# Nanobody mutations against a Caulobacter protein

The target was the Halobacterial output domain-containing protein from an unclassified Caulobacter.

Target sequence: MTIKTIVARAELETPPLTAGNLLRRLAGRPLKTRPTLHEAEAVVRHNAGPEPRLTLSVEGFTVVVDTPAVDGCDCEVLDVNLKSSTPR

Starting nanobody, numbered sequentially: QVQLQESGGGLVQAGGSLRLSCAASGNTFRIINSGWYRQAPGKEREFVASISRGGRTYYADSVKGRFTISRDNAKNTVYLQMNSLKPEDTAVYYCAVFAYAGSSSRTLKRYWGQGTQVTVSS

Predicted structure:
Amino acid sequence: MTIKTIVARAELETPPLTAGNLLRRLAGRPLKTRPTLHEAEAVVRHNAGPEPRLTLSVEGFTVVVDTPAVDGCDCEVLDVNLKSSTPR
Amino acid sequence: QVQLQESGGGLVQAGGSLRLSCAASGNTFRIINSGWYRQAPGKEREFVASISRGGRTYYADSVKGRFTISRDNAKNTVYLQMNSLKPEDTAVYYCAVFAYAGSSSRTLKRYWGQGTQVTVSS
Repeated sequence: MTIKTIVARAELETPPLTAGNLLRRLAGRPLKTRPTLHEAEAVVRHNAGPEPRLTLSVEGFTVVVDTPAVDGCDCEVLDVNLKSSTPR
Repeated sequence: QVQLQESGGGLVQAGGSLRLSCAASGNTFRIINSGWYRQAPGKEREFVASISRGGRTYYADSVKGRFTISRDNAKNTVYLQMNSLKPEDTAVYYCAVFAYAGSSSRTLKRYWGQGTQVTVSS
């Protein structure tokens, strides 16, 4: 049993929460997106199985963090932190 | 699913204080991390502060030393104590949580509240 800190970074096409995108959502239209850097850090208790990983994706206005992102990990997620910034 | 309701916003003079509350309902056992974001007119939503299930806290540089995030587990409520408020803190403040989607999912989603307005007059 080991406590591990795992980090993932991804640049994802992410819809900003703007008035325009909220109107698009209500109208059922595709959201406008921009490249956004997401960095997630998770603290995981790894008891057994494959090493835990993080995977990031975007679903609507939501950033989705998959942890552990590997089948068969006997893992408990203790903490998650997500930071997002627009690259410029 | 998790539902969030913010409260405690309002109008305050510069140098003043406010405390925001975010009450969570629904399947709240699944929450791993809770936090606050803000969006000023014409700007993108930005991170303010977060607190983990284990109590570890994180702050944006612009609010460090002035804002404090805390949690009351018995009430499923997260607080943002805002001191030494400045006009540039004027924004809609949104509560957000990371929580597992579904009972057996290992996928975390971020859920948003509807926001509470904070206005700091000079």

All structures and binding effects described here were predicted by computation, and none was measured.

## Step 1: Phe29Ser and Thr107Leu

Binder Phe29 in CDR1 became serine and Thr107 in CDR3 became leucine. Their original contacts were unknown because the starting nanobody could not be placed reliably. In this variant, predicted recognition of the target was far better, and it became the baseline. Leu107 lay against target Val64 and Asp66, whereas Ser29 made no lasting contact. Added nonpolar contact may have helped, but this step did not separate the mutations.

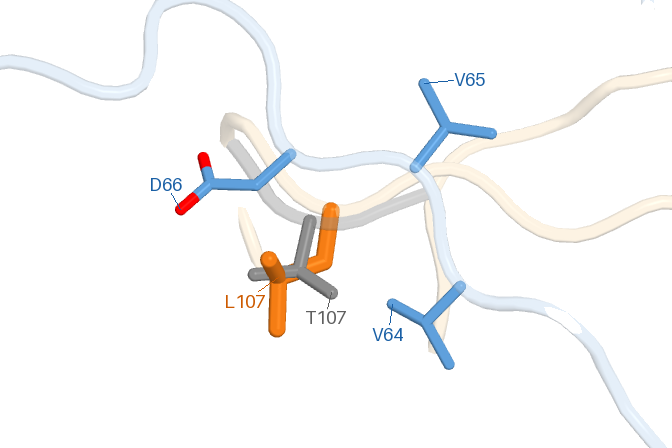
Thr107Leu, with the old side chain in gray, the new one in orange and target Val64, Val65 and Asp66 in blue. Each close-up shows one of several predicted models, with close polar atoms joined by dashes; the text goes by what most predictions agree on, which may be fewer bonds.

## Step 2: Arg106Thr

Arg106 in CDR3 formed salt bridges with target Asp66 and Asp71, touched Pro68 and Ala69, and hydrogen-bonded to the backbone of Thr67 and Pro68. Predicted binding with Arg106Thr worsened sharply, and the baseline was kept. No reliable pose remained, probably because short, neutral threonine could not replace arginine at this acidic loop.

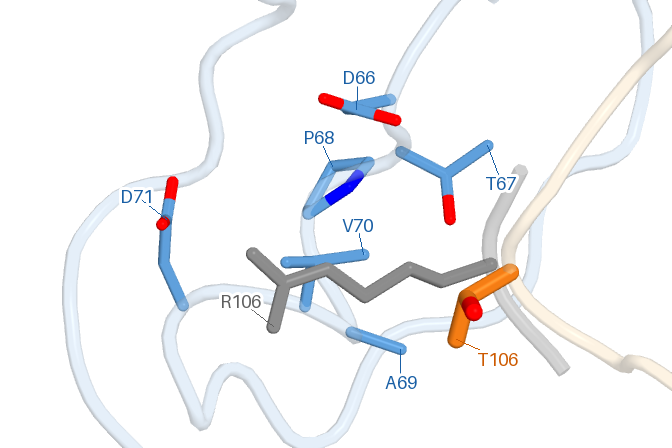
Arg106Thr beside target Asp66 through Asp71.

## Step 3: Tyr58Lys

Tyr58 in CDR2 only grazed target Asp79. Upon mutation to lysine, the complex was predicted to form more readily, and the variant became the baseline. Lys58 made a salt bridge with target Glu41, and binder Arg56 gained one with Asp79. Positive charge apparently suited this acidic patch.

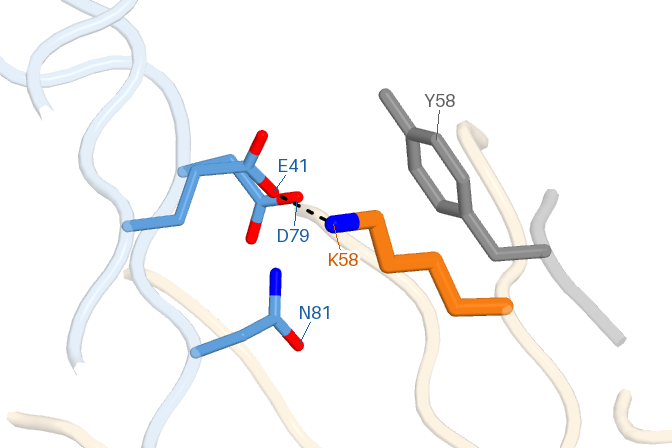
Tyr58Lys with target Glu41, Asp79 and Asn81.

## Step 4: Ala101Val, Leu108Phe and Arg110Leu

In CDR3, Ala101 had no stable contact, Leu108 paired with the backbone of target Val65 and touched Val80, and Arg110 lay against target Leu82, hydrogen-bonding to its backbone. The predicted effect on binding was strongly favorable, and all three mutations were carried forward.

Phe108 kept the earlier contacts and also reached target Thr67 and Val77. Leu110 still touched Leu82, while its backbone bonded to target Thr62 and Val63. Val101 remained unengaged, but binder Ile32 gained contact with target Leu78 and Val80, and binder Asn33 with Asp79. Together, the mutations likely extended strand pairing and covered more hydrophobic surface.

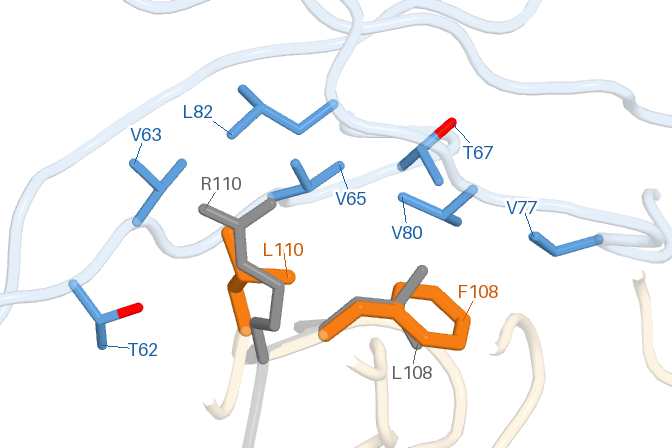
Leu108Phe and Arg110Leu with target Thr62, Val63, Val65, Thr67, Val77, Val80 and Leu82.

## Step 5: Ser50Lys, Arg106Asn and Phe108Tyr

Ser50 in CDR2 hydrogen-bonded to target Asn81, while binder Arg106 held the acidic loop and Phe108 touched target Thr67, Val77 and Val80. The variant was predicted to bind far less tightly than the baseline and was dropped. Lys50 gained a salt bridge with target Asp79, but Asn106 lacked those with Asp66 and Asp71, and Tyr108 lost Thr67. The missing arginine was a plausible cause, given step 2, though it was not isolated here.

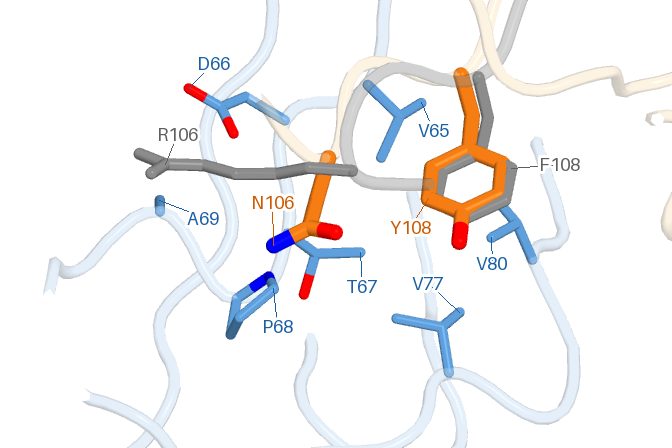
Arg106Asn and Phe108Tyr with target Val65 through Ala69, Val77 and Val80.

## Step 6: Lys58Tyr and Phe108Leu

This step reverted binder Lys58, paired with target Glu41, and binder Phe108, seated against Thr67, Val77 and Val80. The mutations lowered predicted affinity, so the baseline stood. Tyr58 made only glancing contacts, and Leu108 kept its backbone pairing but no longer reached Thr67 or Val77. Lost charge and reduced packing may both have contributed.

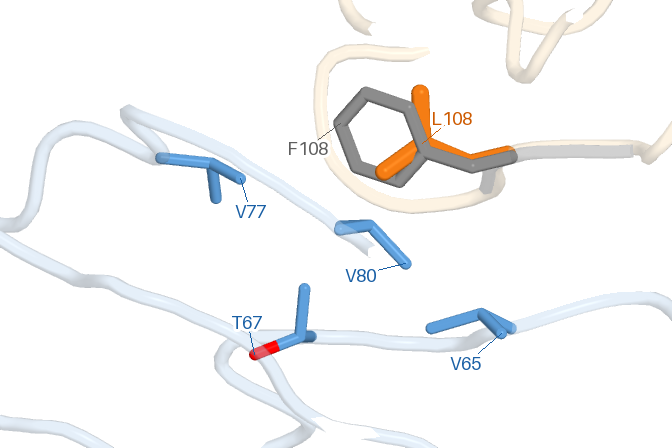
Phe108Leu with target Val65, Thr67, Val77 and Val80.

## Step 7: Leu110Gln

Binder Leu110 rested on target Leu82 and bonded through its backbone to Thr62 and Val63. In the Leu110Gln variant, predicted recognition was poorer, and leucine was retained. Of those contacts, Gln110 kept only the Val63 bond, suggesting that a polar amide was a worse neighbor for Leu82.

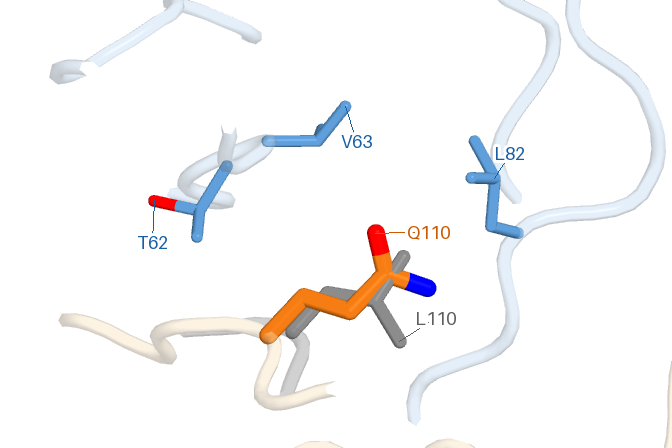
Leu110Gln with target Thr62, Val63 and Leu82.

## Step 8: Lys58Asn, Phe108Val and Leu110Gln

Binder Lys58 paired with target Glu41, while Phe108 and Leu110 covered the target's Val77, Val80 and Leu82. Predicted binding with these mutations worsened greatly, leaving the baseline unchanged. The variant could not be placed with confidence, perhaps because a charge pair and hydrophobic bulk were removed together.

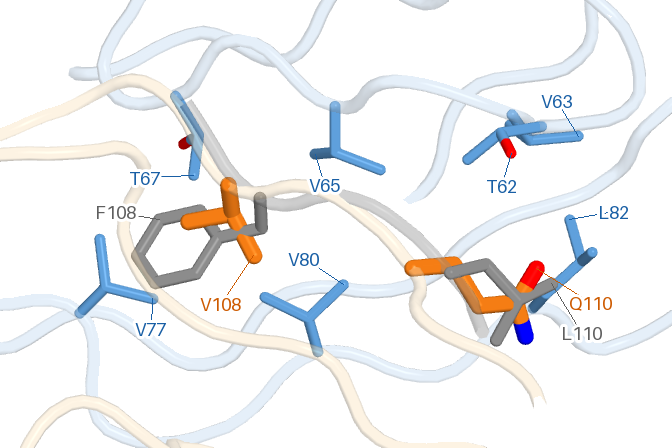
Phe108Val and Leu110Gln with target Val63, Val65, Val77, Val80 and Leu82.

## Step 9: Lys109Arg

Lys109 in CDR3 formed a salt bridge with target Glu59 and lay across Thr62 and Val64. Upon mutation to arginine, the modelled complex formed less readily, and lysine stayed. Arg109 kept the same partners, so its own contacts did not explain the decline. Binder Arg106 lost its salt bridge with target Asp71, a possible indirect cost.

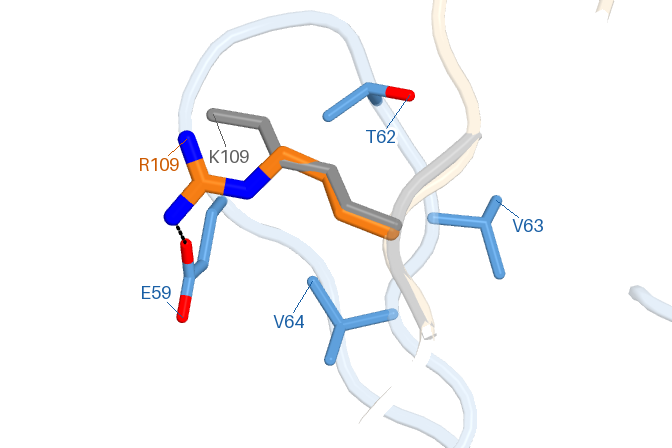
Lys109Arg with target Glu59, Thr62, Val63 and Val64.

## Step 10: Leu107Thr

Binder Leu107 leaned on target Asp66. Restoring threonine was unfavorable for predicted binding and was not adopted. Thr107 added a hydrogen bond to Asp66, but binder Arg106 lost its salbridge to that residue, and Phe108 and Lys109 lost contact with target Thr67 and Val64, respectively. Leucine may therefore have helped by positioning its neighbors.

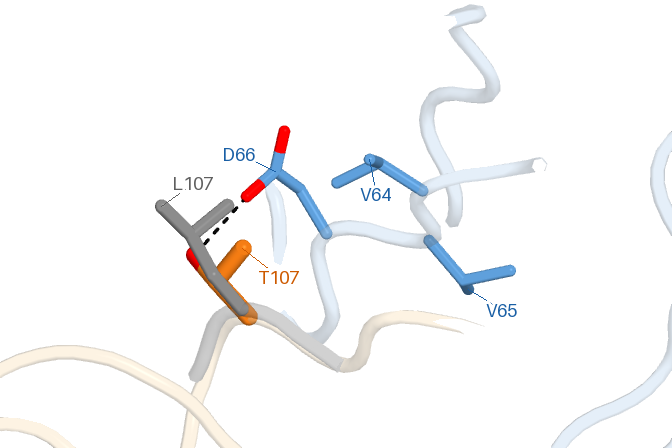
Leu107Thr with target Val64, Val65 and Asp66.

## Step 11: Ile32Thr and Phe98Leu

Ile32 in CDR1 lay along target Val77 through Val80, and Phe98 in CDR3 touched target Val65, Val80, Asn81 and Leu82. The variant was predicted to bind much less tightly than the baseline and was discarded. No dependable pose emerged. The smaller side chains probably covered this largely hydrophobic surface poorly, although their separate effects were unknown.

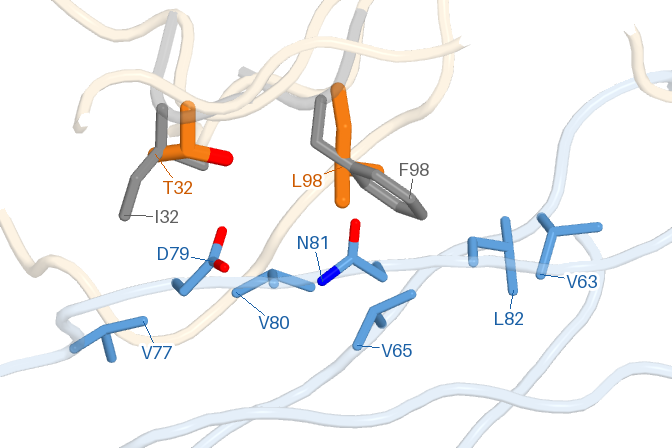
Phe98Leu and Ile32Thr with target Val63, Val65, Val77 and Asp79 through Leu82.

## Step 12: Ser50Pro

Binder Ser50 hydrogen-bonded to target Asn81. Proline here lowered predicted affinity steeply, and serine was kept. Pro50 touched Asn81 without the hydrogen bond, and binder Asn33 and Lys109 lost some packing. Lacking both a hydroxyl and a backbone amide hydrogen, proline may have cost a polar contact and disturbed the binder's strand.

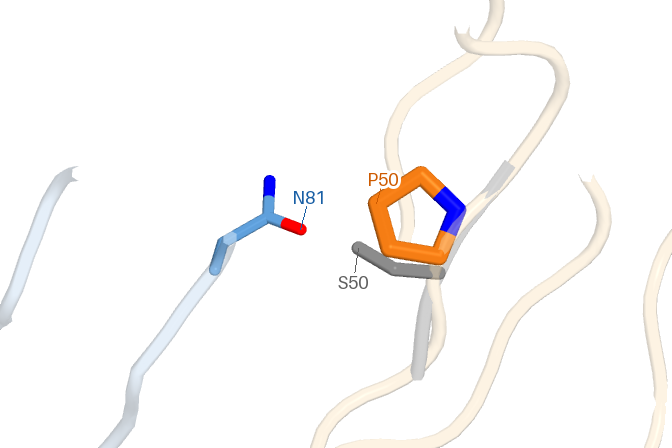
Ser50Pro beside target Asn81.

## Step 13: Leu107Thr and Phe108Leu

Binder Leu107 touched target Asp66, and binder Phe108 reached Thr67, Val77 and Val80. In the double variant, predicted recognition was poorer, and the baseline remained. Thr107 hydrogen-bonded to Asp66, while Leu108 lost Thr67 and Val77. Leu107Thr alone had also been unfavorable, so the share owed to the missing ring was unclear.

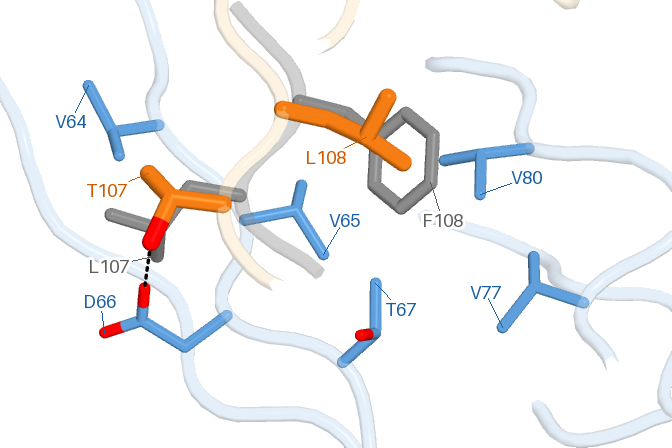
Phe108Leu and Leu107Thr with target Val64 through Thr67, Val77 and Val80.

## Step 14: Ser52Gln, Phe108Tyr and Leu110Pro

Ser52 in CDR2 touched target Asp79, while binder Phe108 and Leu110 paired with the target backbone at Val65 and Val63. Computed binding with these mutations worsened markedly, and none was kept. Gln52 and Tyr108 preserved the earlier contacts, but Pro110 merely touched target Thr62, losing the backbone bonds and Leu82. Proline cannot donate a backbone hydrogen bond, making broken strand pairing a likely contributor.

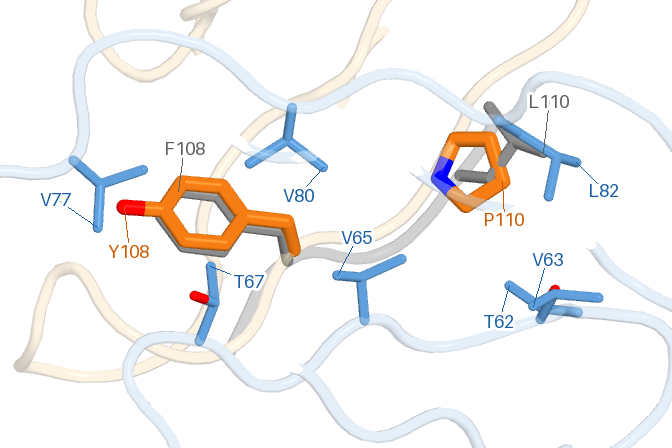
Phe108Tyr and Leu110Pro with target Thr62, Val63, Val65, Val77, Val80 and Leu82.

## Step 15: Asn33Asp and Arg56Asn

Asn33 in CDR1 hydrogen-bonded to target Asp79 and touched Val80, while Arg56 in CDR2 only brushed Asp79. Upon mutation, the complex was predicted to form far less readily, and the baseline was retained. The variant had no reliable pose. Both mutations made the binder more negative near Asp79, so repulsion was a plausible cause.

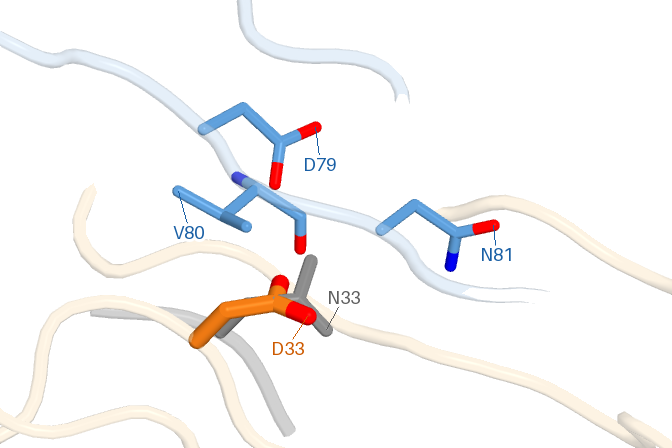
Asn33Asp with target Asp79, Val80 and Asn81.

## Step 16: Ile32Phe, Ser52His and Leu107Val

Binder Ile32 covered target Val77 through Val80, while Ser52 and Leu107 touched target Asp79 and Asp66, respectively. The combination was strongly unfavorable for predicted binding and was set aside. Phe32 and Val107 kept their partners, and His52 bonded to the backbone of target Leu78. Binder Asn33 lost packing, perhaps through crowding, but polar contacts were gained elsewhere and the cause remained unclear.

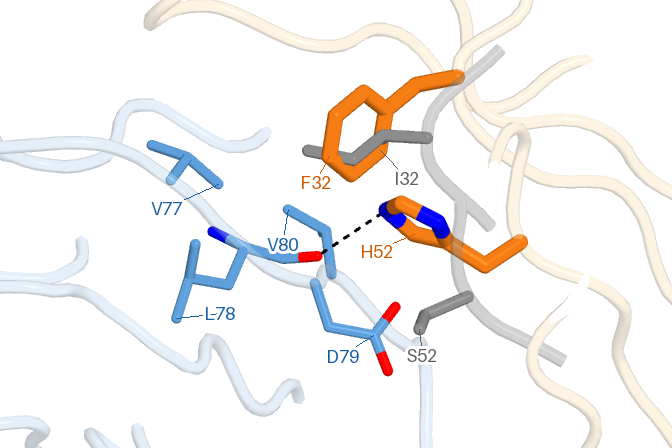
Ile32Phe and Ser52His with target Val77 through Val80.

## Step 17: Phe108Leu, Leu110Val and Tyr111Phe

In CDR3, Phe108 and Leu110 covered target Thr67, Val77, Val80 and Leu82, while Tyr111 skimmed target Thr62. The variant was predicted to bind far less tightly than the baseline, which stayed in place. Backbone pairing survived, but Leu108 lost Thr67 and Val77, Val110 touched target Val63 instead of Leu82, and Phe111 had no persistent contact. Strand pairing apparently needed the support of well-fitted side chains.

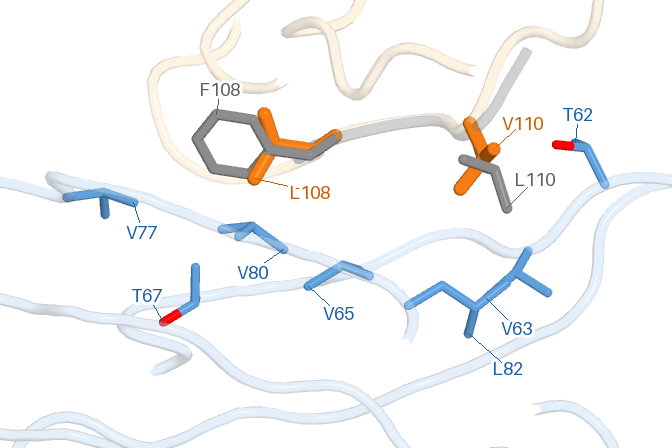
Phe108Leu and Leu110Val with target Val63, Val65, Thr67, Val77, Val80 and Leu82.

## Step 18: Ser52Thr, Phe98Asn and Leu107Ile

Binder Ser52 and Leu107 touched target Asp79 and Asp66, respectively, and binder Phe98 sat against Val65 and Val80 through Leu82. The mutations greatly lowered predicted affinity and were not retained. No convincing pose was found. Replacing the aromatic ring with a small amide seemed the likeliest cause, although the two β-branched replacements could also have mattered.

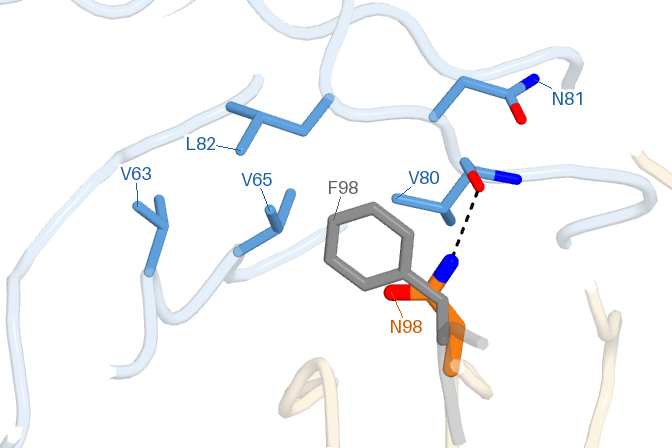
Phe98Asn with target Val63, Val65, Val80, Asn81 and Leu82.

## Step 19: Leu110Arg

Binder Leu110, which contacted target Thr62, Val63 and Leu82, was returned to arginine. In this variant, predicted recognition was far poorer, and the baseline was kept. Arg110 touched Leu82 and bonded to its backbone, but the bonds to Thr62 and Val63 vanished. Binder Tyr37 also lost its bond to Leu82, and Phe98 its contact with target Val65. Arginine may have pulled this end of CDR3 out of strand pairing, and this single reversion supported a role for Leu110 in the gain at step 4.

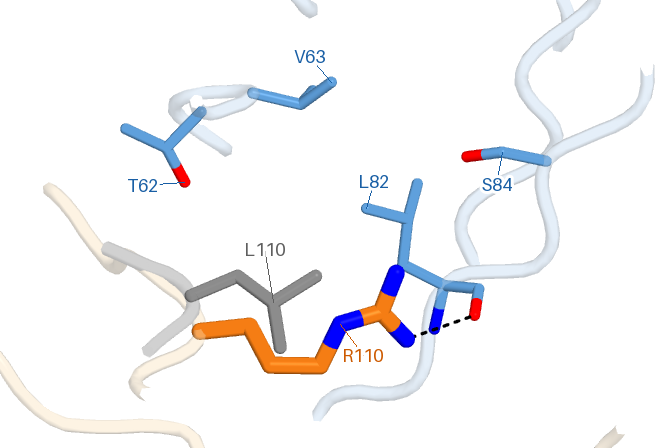
Leu110Arg with target Thr62, Val63, Leu82 and Ser84.

## Final design and target preferences

The best design was the baseline reached in step 4, carrying Phe29Ser, Tyr58Lys, Ala101Val, Thr107Leu, Leu108Phe and Arg110Leu. It had a confidently modelled interface and far better predicted binding than the start.

Final sequence: QVQLQESGGGLVQAGGSLRLSCAASGNTSRIINSGWYRQAPGKEREFVASISRGGRTKYADSVKGRFTISRDNAKNTVYLQMNSLKPEDTAVYYCAVFAYVGSSSRLFKLYWGQGTQVTVSS

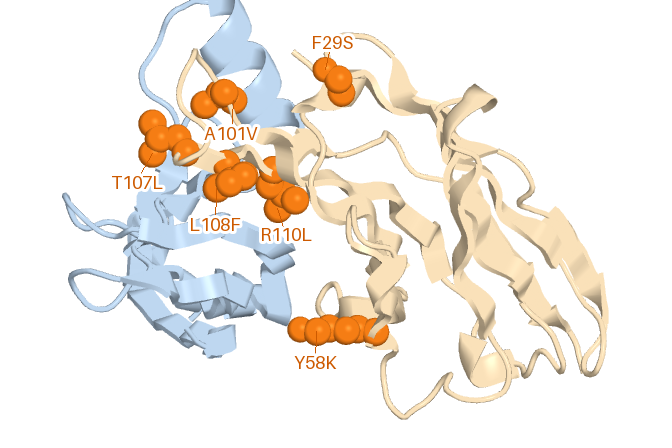
The final complex, with the target in pale blue, the binder in pale orange and side chains that differ from the start as orange spheres.

The predictions favored a CDR3 whose backbone paired with target Val63, Val65 and Thr67, with hydrophobic side chains covering the surface around Val77, Val80 and Leu82. Binder Ile32, Phe98, Phe108 and Leu110 supplied that cover, and Leu107 appeared to steady its neighbors. Single mutations supported both leucines, whereas Ile32, Phe98 and Phe108 were changed only in combinations.

Around this core, the predictions favored positive charges facing target acids: binder Arg106 at Asp66 and Asp71, Lys58 at Glu41, and Lys109, in preference to arginine, at Glu59. Small, neutral polar residues at binder positions 33, 50 and 52 appeared to suit target Asp79 and Asn81. The predictions disfavored removing Arg106, proline at position 50, and glutamine or arginine at 110. Combinations that put proline in the paired strand, shrank the aromatic residues, enlarged positions 32 and 52, or added negative charge near target Asp79 also fared poorly.